# Refining a minibinder against a BolA-like protein

The target, a BolA-like protein from Debaryomycetaceae: MSNPSTIIKSSDAPGPIEESIVEKLVNNLNPSYLKIANDSSKHAHHAGIRGATNVTESHFRIEVISNEFEGKNMPTRHRLIYSLLDDELKNKGVHALQMKTKTETESKK

The starting binder, 85 residues long: GSLQVTFELTDDAIIVLVRVSDEDDPGDDEVVVFYYQNIPPSEITEDFLDEIYDFVEDILEDVLSRSQMRRFERAFERFKRRLLQ

Predicted complex (target, then binder):
């Protein structure tokens, strides 16, 4: 019997890139907790990247609690997430991804 | 607490990793990773790196003490100088 998970999106109507990120993280990490925030508006004041077409879904923060991180150090965890989100980072204009990653054990201390 | 900062440049990405450890609760480390991908080498300018710094600073101000933030700033400046040579 699986425990219920908690998924907290940036708003009631998140954009398509956020939805894709959530779907990939849920399907591949089976997290007990996932929170995602869209920080793209904070970056708009620093609009220095020329030619950027994605200014509304370019910067995200995520917090993930998943036992798939057991036995993995921090570089390994962030490489796993980078690989899951490769299309968003390479092709969809996500420029920055801030991550907090924990196992369930780490989250309960 | 303690502060660990790592900067990495790959073929097309800049990665900034910041780890803050709480000496009173070592199992409760906070790790924040910033990952900027699809950066052609011609776009790695001082203005671009300054914009990365400003965004990272805005986020880290909620995580780091004032003295830790100054240590991060100096580390980022060294990284910036290395990239711009």
């Amino acid at each position: 019997m699986s425990n219920p998970s908690t998924i907290i999106k940036s708003s009631d109507a998140p954009g398509p890139i956020e939805e894709s990120i959530v779907e990939k993280l849920v399907n591949n990490l089976n997290p007990s907790y996932l929170k995602i925030a869209n920080d793209s508006s904070k970056h708009a004041h620093h609009a220095g990247i020329r030619g950027a077409t994605n200014v509304t879904e370019s910067h995200f923060r995520i917090e993930v609690i998943s036992n798939e991180f057991e036995g993995k150090n921090m570089p390994t965890r962030h490489r796993l997430i980078y690989s899951l989100l490769d299309d968003e980072l390479k092709n969809k204009g996500v420029h920055a991804l801030q991550m907090k990653t924990k196992t369930e054990t780490e989250s309960k201390k | 607490g303690s502060l660990q900062v790592t900067f990495e440049l790959t073929d097309d990405a800049i990665i900034v990793l910041v780890r803050v450890s709480d000496e009173d609760d070592p199992g409760d480390d906070e790790v924040v990773v910033f990952y900027y991908q699809n950066i052609p080498p011609s776009e790695i300018t001082e203005d671009f790196l300054d914009e990365i710094y400003d965004f990272v600073e805005d986020i880290l101000e909620d995580v780091l003490s004032r003295s830790q933030m100054r240590r991060f700033e100096r580390a980022f400046e060294r990284f910036k100088r290395r990239l711009l040579q």

All structures and binding effects described here are computed, not measured.

The binder's third strand pairs with the target's strand at Leu97 to Met99. On one side lie the target's helical residues Met74, Pro75, His78, Tyr82 and Leu89. On the other, the binder's first helix faces target His43, His46 and His59. Each trial mutates the best design so far.

## Trial 1: glutamine in place of Asn38, valine in place of Ile59

Asn38, on the third strand, hydrogen-bonds to the target backbone at Leu89 and Lys90, while Ile59, on the first helix, touches target Gln98. The pair comes out ahead in the prediction and is kept.

Gln38 grazes target Lys90, and Val59 meets target His43. The pose shifts, leaving binder Phe34 where Tyr35 was, against target Tyr82 and Leu89. This realignment may matter more than either new contact.

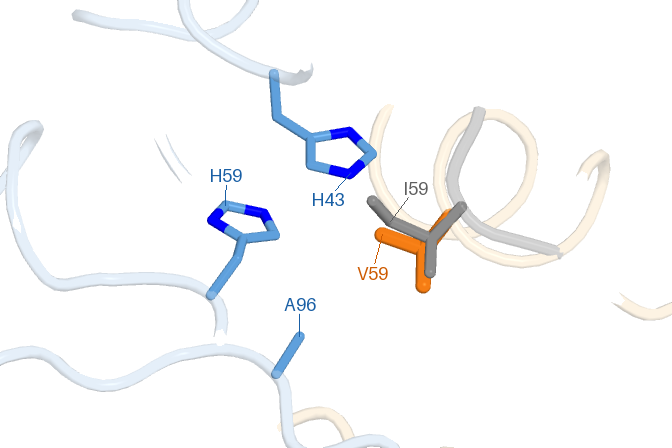
Valine (orange) in place of Ile59 (gray) near target His43, His59 and Ala96 (blue), with the old binder laid onto the new pose. These views use one predicted model apiece and draw its polar contacts as dashes; only those that persist from model to model count as bonds in the text.

## Trial 2: tryptophan in place of Phe34, leucine in place of Asp54

Phe34 rests against target Tyr82 and Leu89 and pairs with the backbone of Leu97. Helical Asp54 brushes target His46. The prediction is essentially unchanged, and neither mutation is kept.

Trp34 lies against target His95 and Ala96, and Leu54 has no steady partner. Binder Leu17 reaches target Tyr82, perhaps offsetting the loss there.

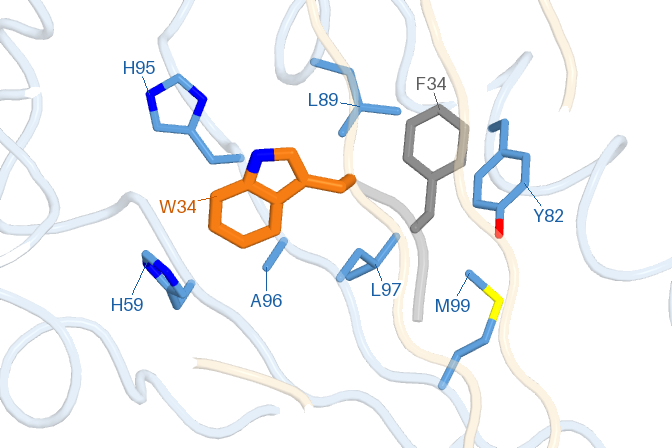
Tryptophan in place of Phe34, with target Tyr82, Leu89, His95 and Ala96.

## Trial 3: leucine in place of Val59

Val59 touches target His43 from the first helix. The two designs come out about level, so valine stays. Leucine also reaches target Ala96, but the extra contact apparently adds little.

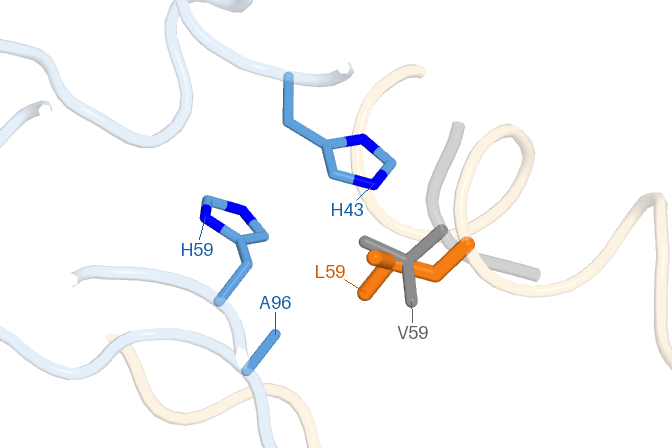
Leucine in place of Val59, beside target His43, His59 and Ala96.

## Trial 4: glutamate in place of Phe55

Phe55, on the first helix, sits among target His46, Ile49, His59 and His95. By the model, the mutant is more likely to bind, and it is carried forward.

Glu55 still touches target His46, forms a salt bridge with Arg50 and hydrogen-bonds to His59. This polar patch probably suits a carboxylate better than a nonpolar ring.

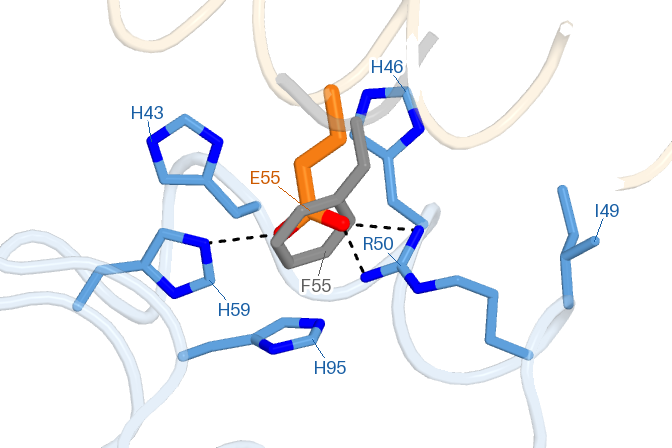
Glutamate in place of Phe55, among target His46, Ile49, Arg50 and His59.

## Trial 5: isoleucine in place of Arg19, serine in place of Asp58

Arg19, on the second strand, skims target Pro75, and helical Asp58 hydrogen-bonds to target His46. The prediction puts this pair ahead, making it the best design so far.

Ile19 settles against target Pro75 and Ser58 hydrogen-bonds to target His43, though binder Glu55 loses its salt bridge. A hydrophobic partner plausibly suits the proline ring, but either mutation could be responsible.

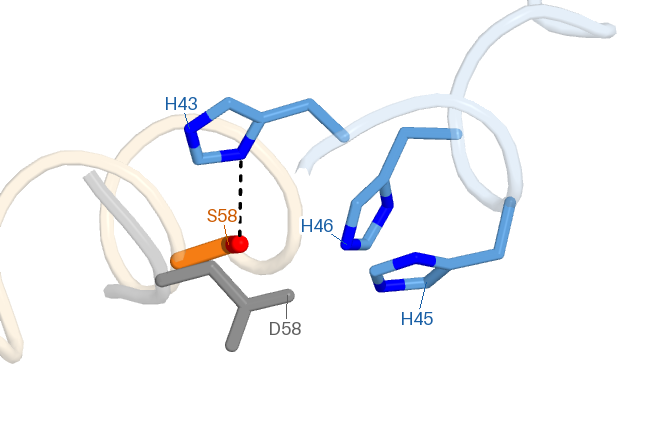
Serine in place of Asp58, near target His43, His45 and His46.

## Trial 6: serine in place of Leu17, valine in place of Glu30

Leu17, on the second strand, leans on target His78. Glu30, in the loop before the third strand, touches target Met74. The design falls far behind in the prediction and is dropped.

Ser17 makes no steady contact, and the pose shifts, taking Val30 to target Gln98 and Lys100. Serine may be too small and polar to cover His78.

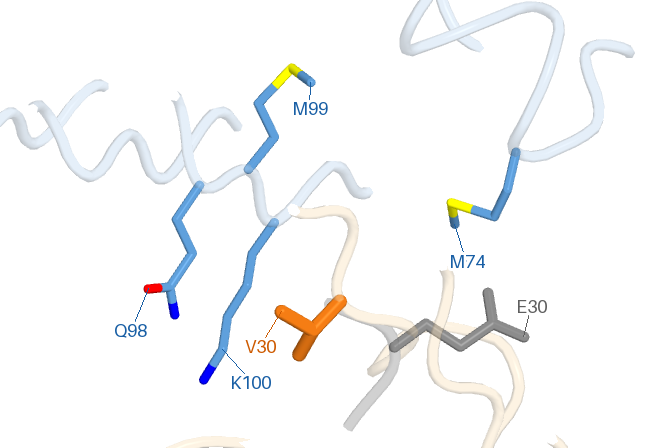
Valine in place of Glu30, with target Met74, Gln98 and Lys100.

## Trial 7: lysine in place of Glu23, valine in place of Tyr35

Loop residue Glu23 has no steady partner, while Tyr35, on the third strand, lies against target His95. The model finds this variant less likely to bind, so it is set aside.

Val35 moves to target Tyr82 and Leu89 and bonds to the backbone of His95. The tyrosine ring may have helped hold the strand in position.

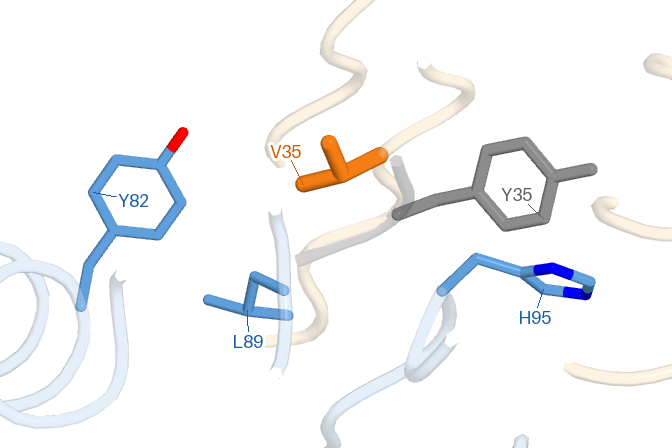
Valine in place of Tyr35 near target Tyr82, Leu89 and His95, with the old binder overlaid on the new pose.

## Trial 8: alanine in place of Val20, valine in place of Glu30

Val20, on the second strand, makes no lasting target contact, and Glu30 touches target Met74. The pair comes out far behind in the prediction and is discarded.

Ala20 also lacks a partner, and Val30 again shifts to target Gln98 and Lys100. Alanine favors strands less than valine does and might loosen the binder's sheet, though its effect is not isolated.

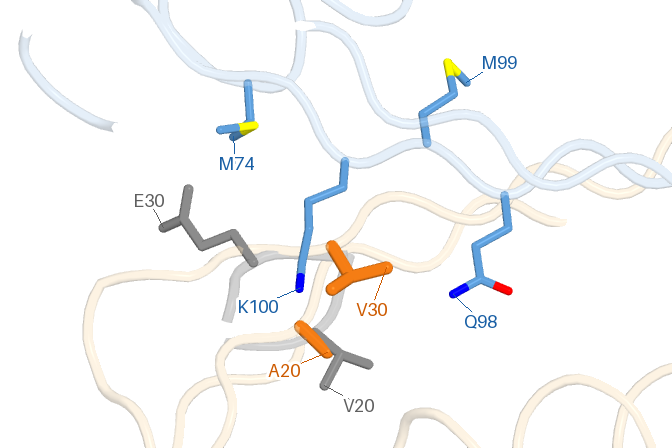
Valine in place of Glu30 and alanine in place of Val20, with target Met74, Gln98 and Lys100.

## Trial 9: proline in place of Val32, valine in place of Phe34

Val32 contacts target Met74, His78 and Met99, and Phe34 contacts target Tyr82 and Leu89. Both pair with the target's backbone. Binding is less likely, by the model, and neither mutation stays.

Both new residues turn toward target Gln98, while binder Val33 takes over the pairing with target Met99. Proline lacks an amide hydrogen, which probably disfavors the previous alignment.

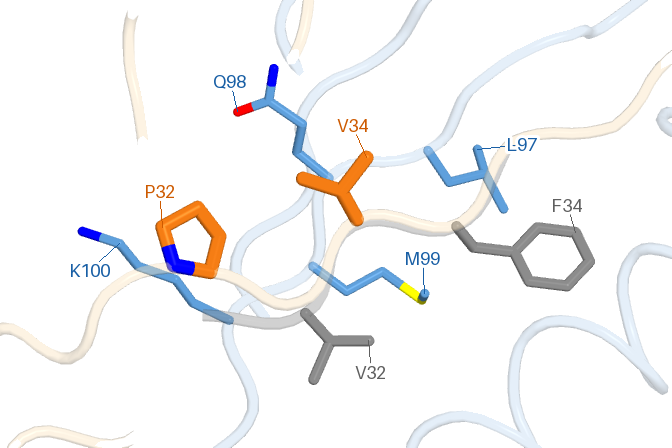
Proline in place of Val32 and valine in place of Phe34 along target Leu97 to Lys100, with the old binder overlaid.

## Trial 10: glycine in place of Ser2, valine in place of Tyr35

Ser2, on the first strand, has no steady partner, and Tyr35 touches target His95. This design lands behind in the prediction and is dropped.

Gly2 gains no contact, while Val35 shifts to target Leu89 and the backbone of His95. The resemblance to trial 7 points to the shared mutation.

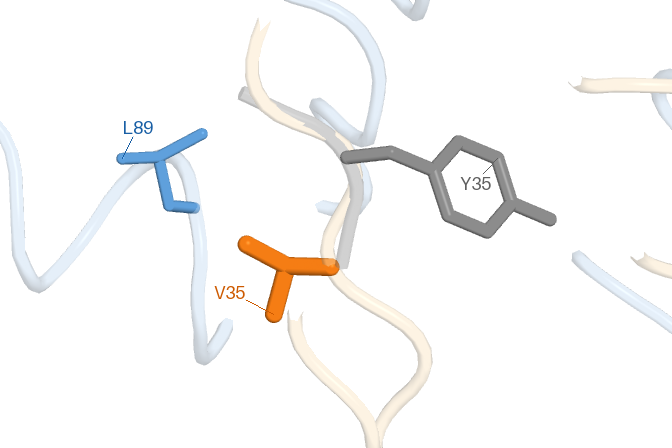
Valine in place of Tyr35 beside target Leu89, with the old binder overlaid.

## Trial 11: valine in place of Glu30, leucine in place of Phe34

Glu30 meets target Met74, while Phe34 lies against target Tyr82 and Leu89. The combination is more likely to bind, by the model, and both mutations are kept.

The new residues retain those partners and the backbone bond to target Leu97, so the contacts alone do not explain the gain. Aliphatic side chains may fit these hydrophobic spots better. Val30's effect may depend on context, or its companions may have caused the setbacks in trials 6 and 8.

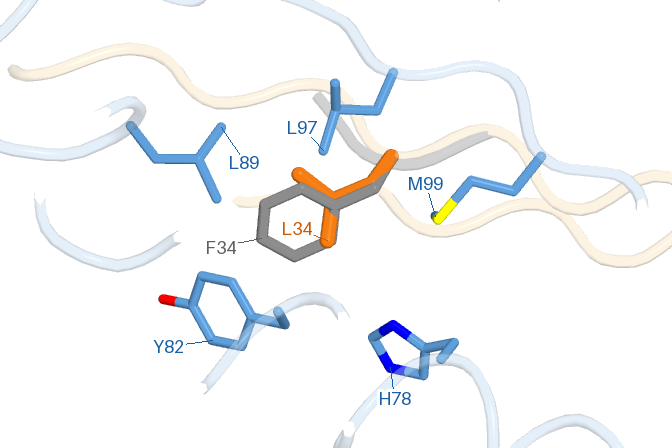
Leucine in place of Phe34, with target Tyr82, Leu89 and Leu97.

## Trial 12: leucine in place of Asp29, serine in place of Val31

Loop residue Asp29 forms a salt bridge with target Lys102, and Val31, on the third strand, rests on target Gln98 and Lys100. The prediction places the variant far behind, and it is discarded.

Leu29 turns to target Met74, and Ser31 pairs with the backbone of target Met99. Losing both the charge pair and a strand-favoring valine probably unsettles the strand, as contacts with target Leu89 and Lys90 also disappear.

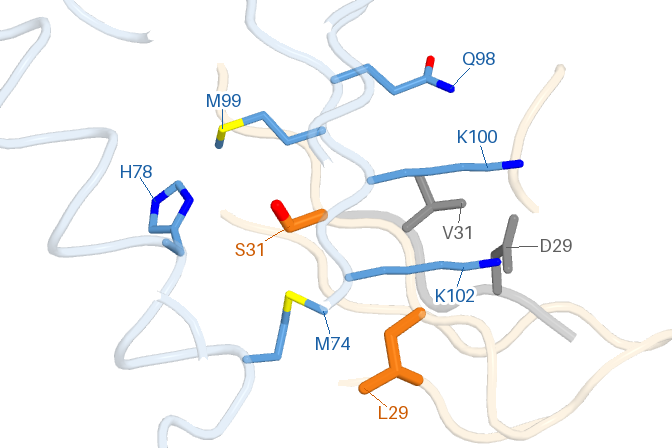
Serine in place of Val31 and leucine in place of Asp29, near target Met74, Gln98, Lys100 and Lys102.

## Trial 13: glutamate in place of Asp25, valine in place of Tyr35

Asp25, in the loop, has no lasting contact, and Tyr35 sits against target His95. By the model, this pair is less likely to bind, so it is not kept.

Glu25 finds no partner, and Val35 holds target His95 only through backbone hydrogen bonds. The pose shifts again, reinforcing the inference that tyrosine steadies it.

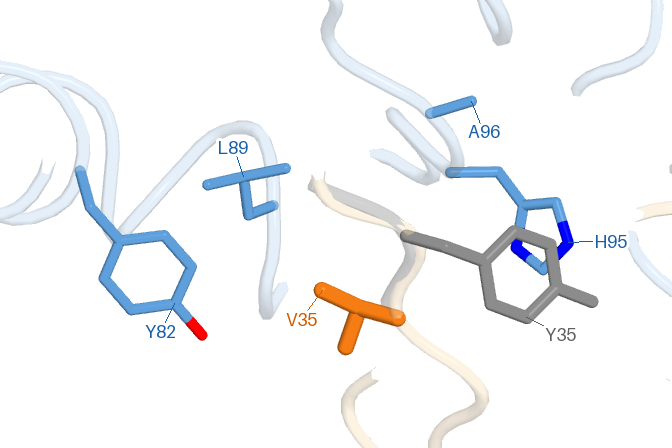
Valine in place of Tyr35, with target Tyr82, Leu89, His95 and Ala96.

## Trial 14: phenylalanine in place of Tyr36, glycine in place of Ala75

Tyr36 touches target Leu89 and Lys90, and its backbone bonds to His95. Ala75, on the second helix, has no steady target contact. The design comes out far behind in the prediction and is dropped.

In the shifted pose, Phe36 touches only target His95. Either the missing hydroxyl or a helix weakened by glycine could be the cause.

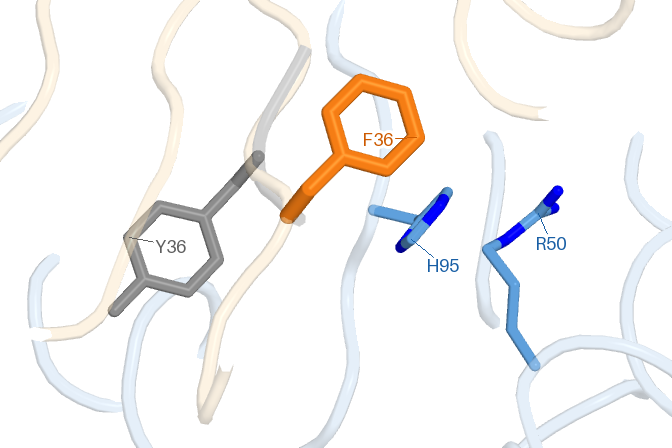
Phenylalanine in place of Tyr36 near target Arg50 and His95, with the old binder overlaid.

## Trial 15: isoleucine in place of Val16, serine in place of Val31

Val16, on the second strand, lacks a target partner, while Val31 contacts target Gln98 and Lys100. The model makes binding far less likely, and both valines stay.

Ile16 gains no contact, and Ser31 pairs with target Met99 as the pose moves. Together with trial 12, this suggests that Val31 helps keep the strand aligned.

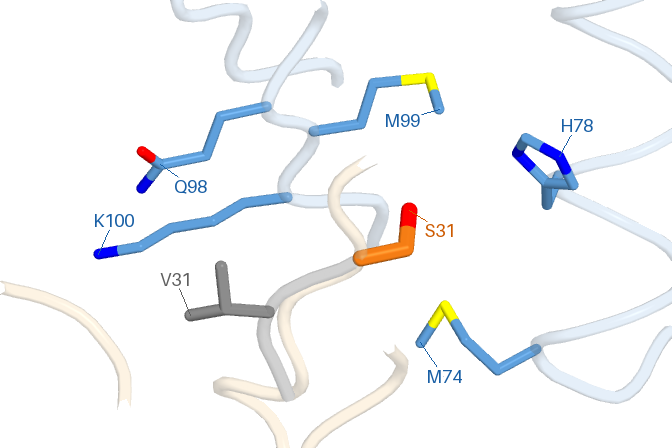
Serine in place of Val31, with target Gln98, Met99 and Lys100.

## Trial 16: threonine in place of Gln38, alanine in place of Glu51

Gln38 grazes target Lys90, and Glu51, on the first helix, brushes target Ile49. The pair finishes far behind in the prediction and is set aside.

Thr38 has no steady contact, and Ala51 still brushes Ile49. The pose shifts, but such faint contacts do not explain so large a loss.

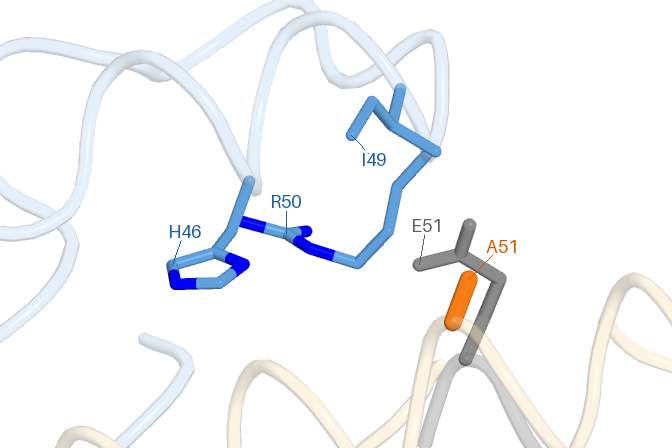
Alanine in place of Glu51, near target His46, Ile49 and Arg50.

## The final design

The best design overall comes from trial 11: GSLQVTFELTDDAIIVLVIVSDEDDPGDDVVVVLYYQQIPPSEITEDFLDEIYDEVESVLEDVLSRSQMRRFERAFERFKRRLLQ

It carries Ile19, Val30, Leu34, Gln38, Glu55, Ser58 and Val59, and comes out far ahead of the start in the prediction. Its interface is confidently modelled and again includes the salt bridge from Glu55 to target Arg50.

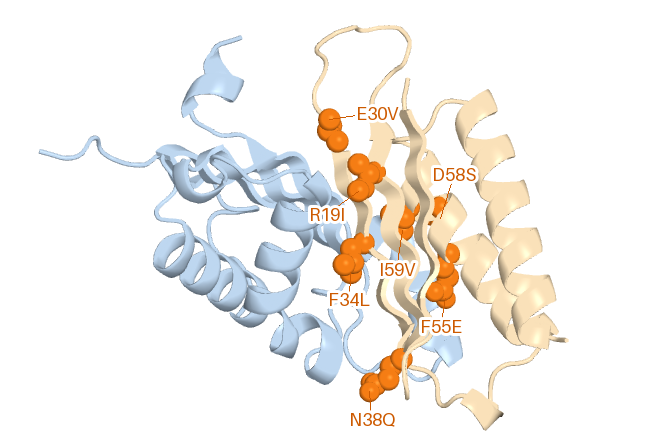
The final complex, with the target pale blue, the binder pale orange and the mutated side chains as orange spheres.

## What this target wants

The predictions favor a strand whose positions 32, 34 and 36 pair with target Met99, Leu97 and His95. They favor aliphatic side chains at binder positions 17, 19, 30, 32 and 34, covering target Met74, Pro75, His78, Tyr82 and Leu89. Binder Val31, Tyr35 and possibly Tyr36 appear to maintain that alignment.

Around this core, polar partners are preferred: glutamate at 55 for target Arg50, the only gain traced to a single mutation, and more tentatively aspartate at 29 for target Lys102 and serine at 58 for target His43. Binder position 59 accepts valine or leucine.

The predictions argue against serine at 31, valine at 35 and probably proline within the pairing strand. They also counsel caution with substitutions that could loosen the binder's fold, even away from the interface.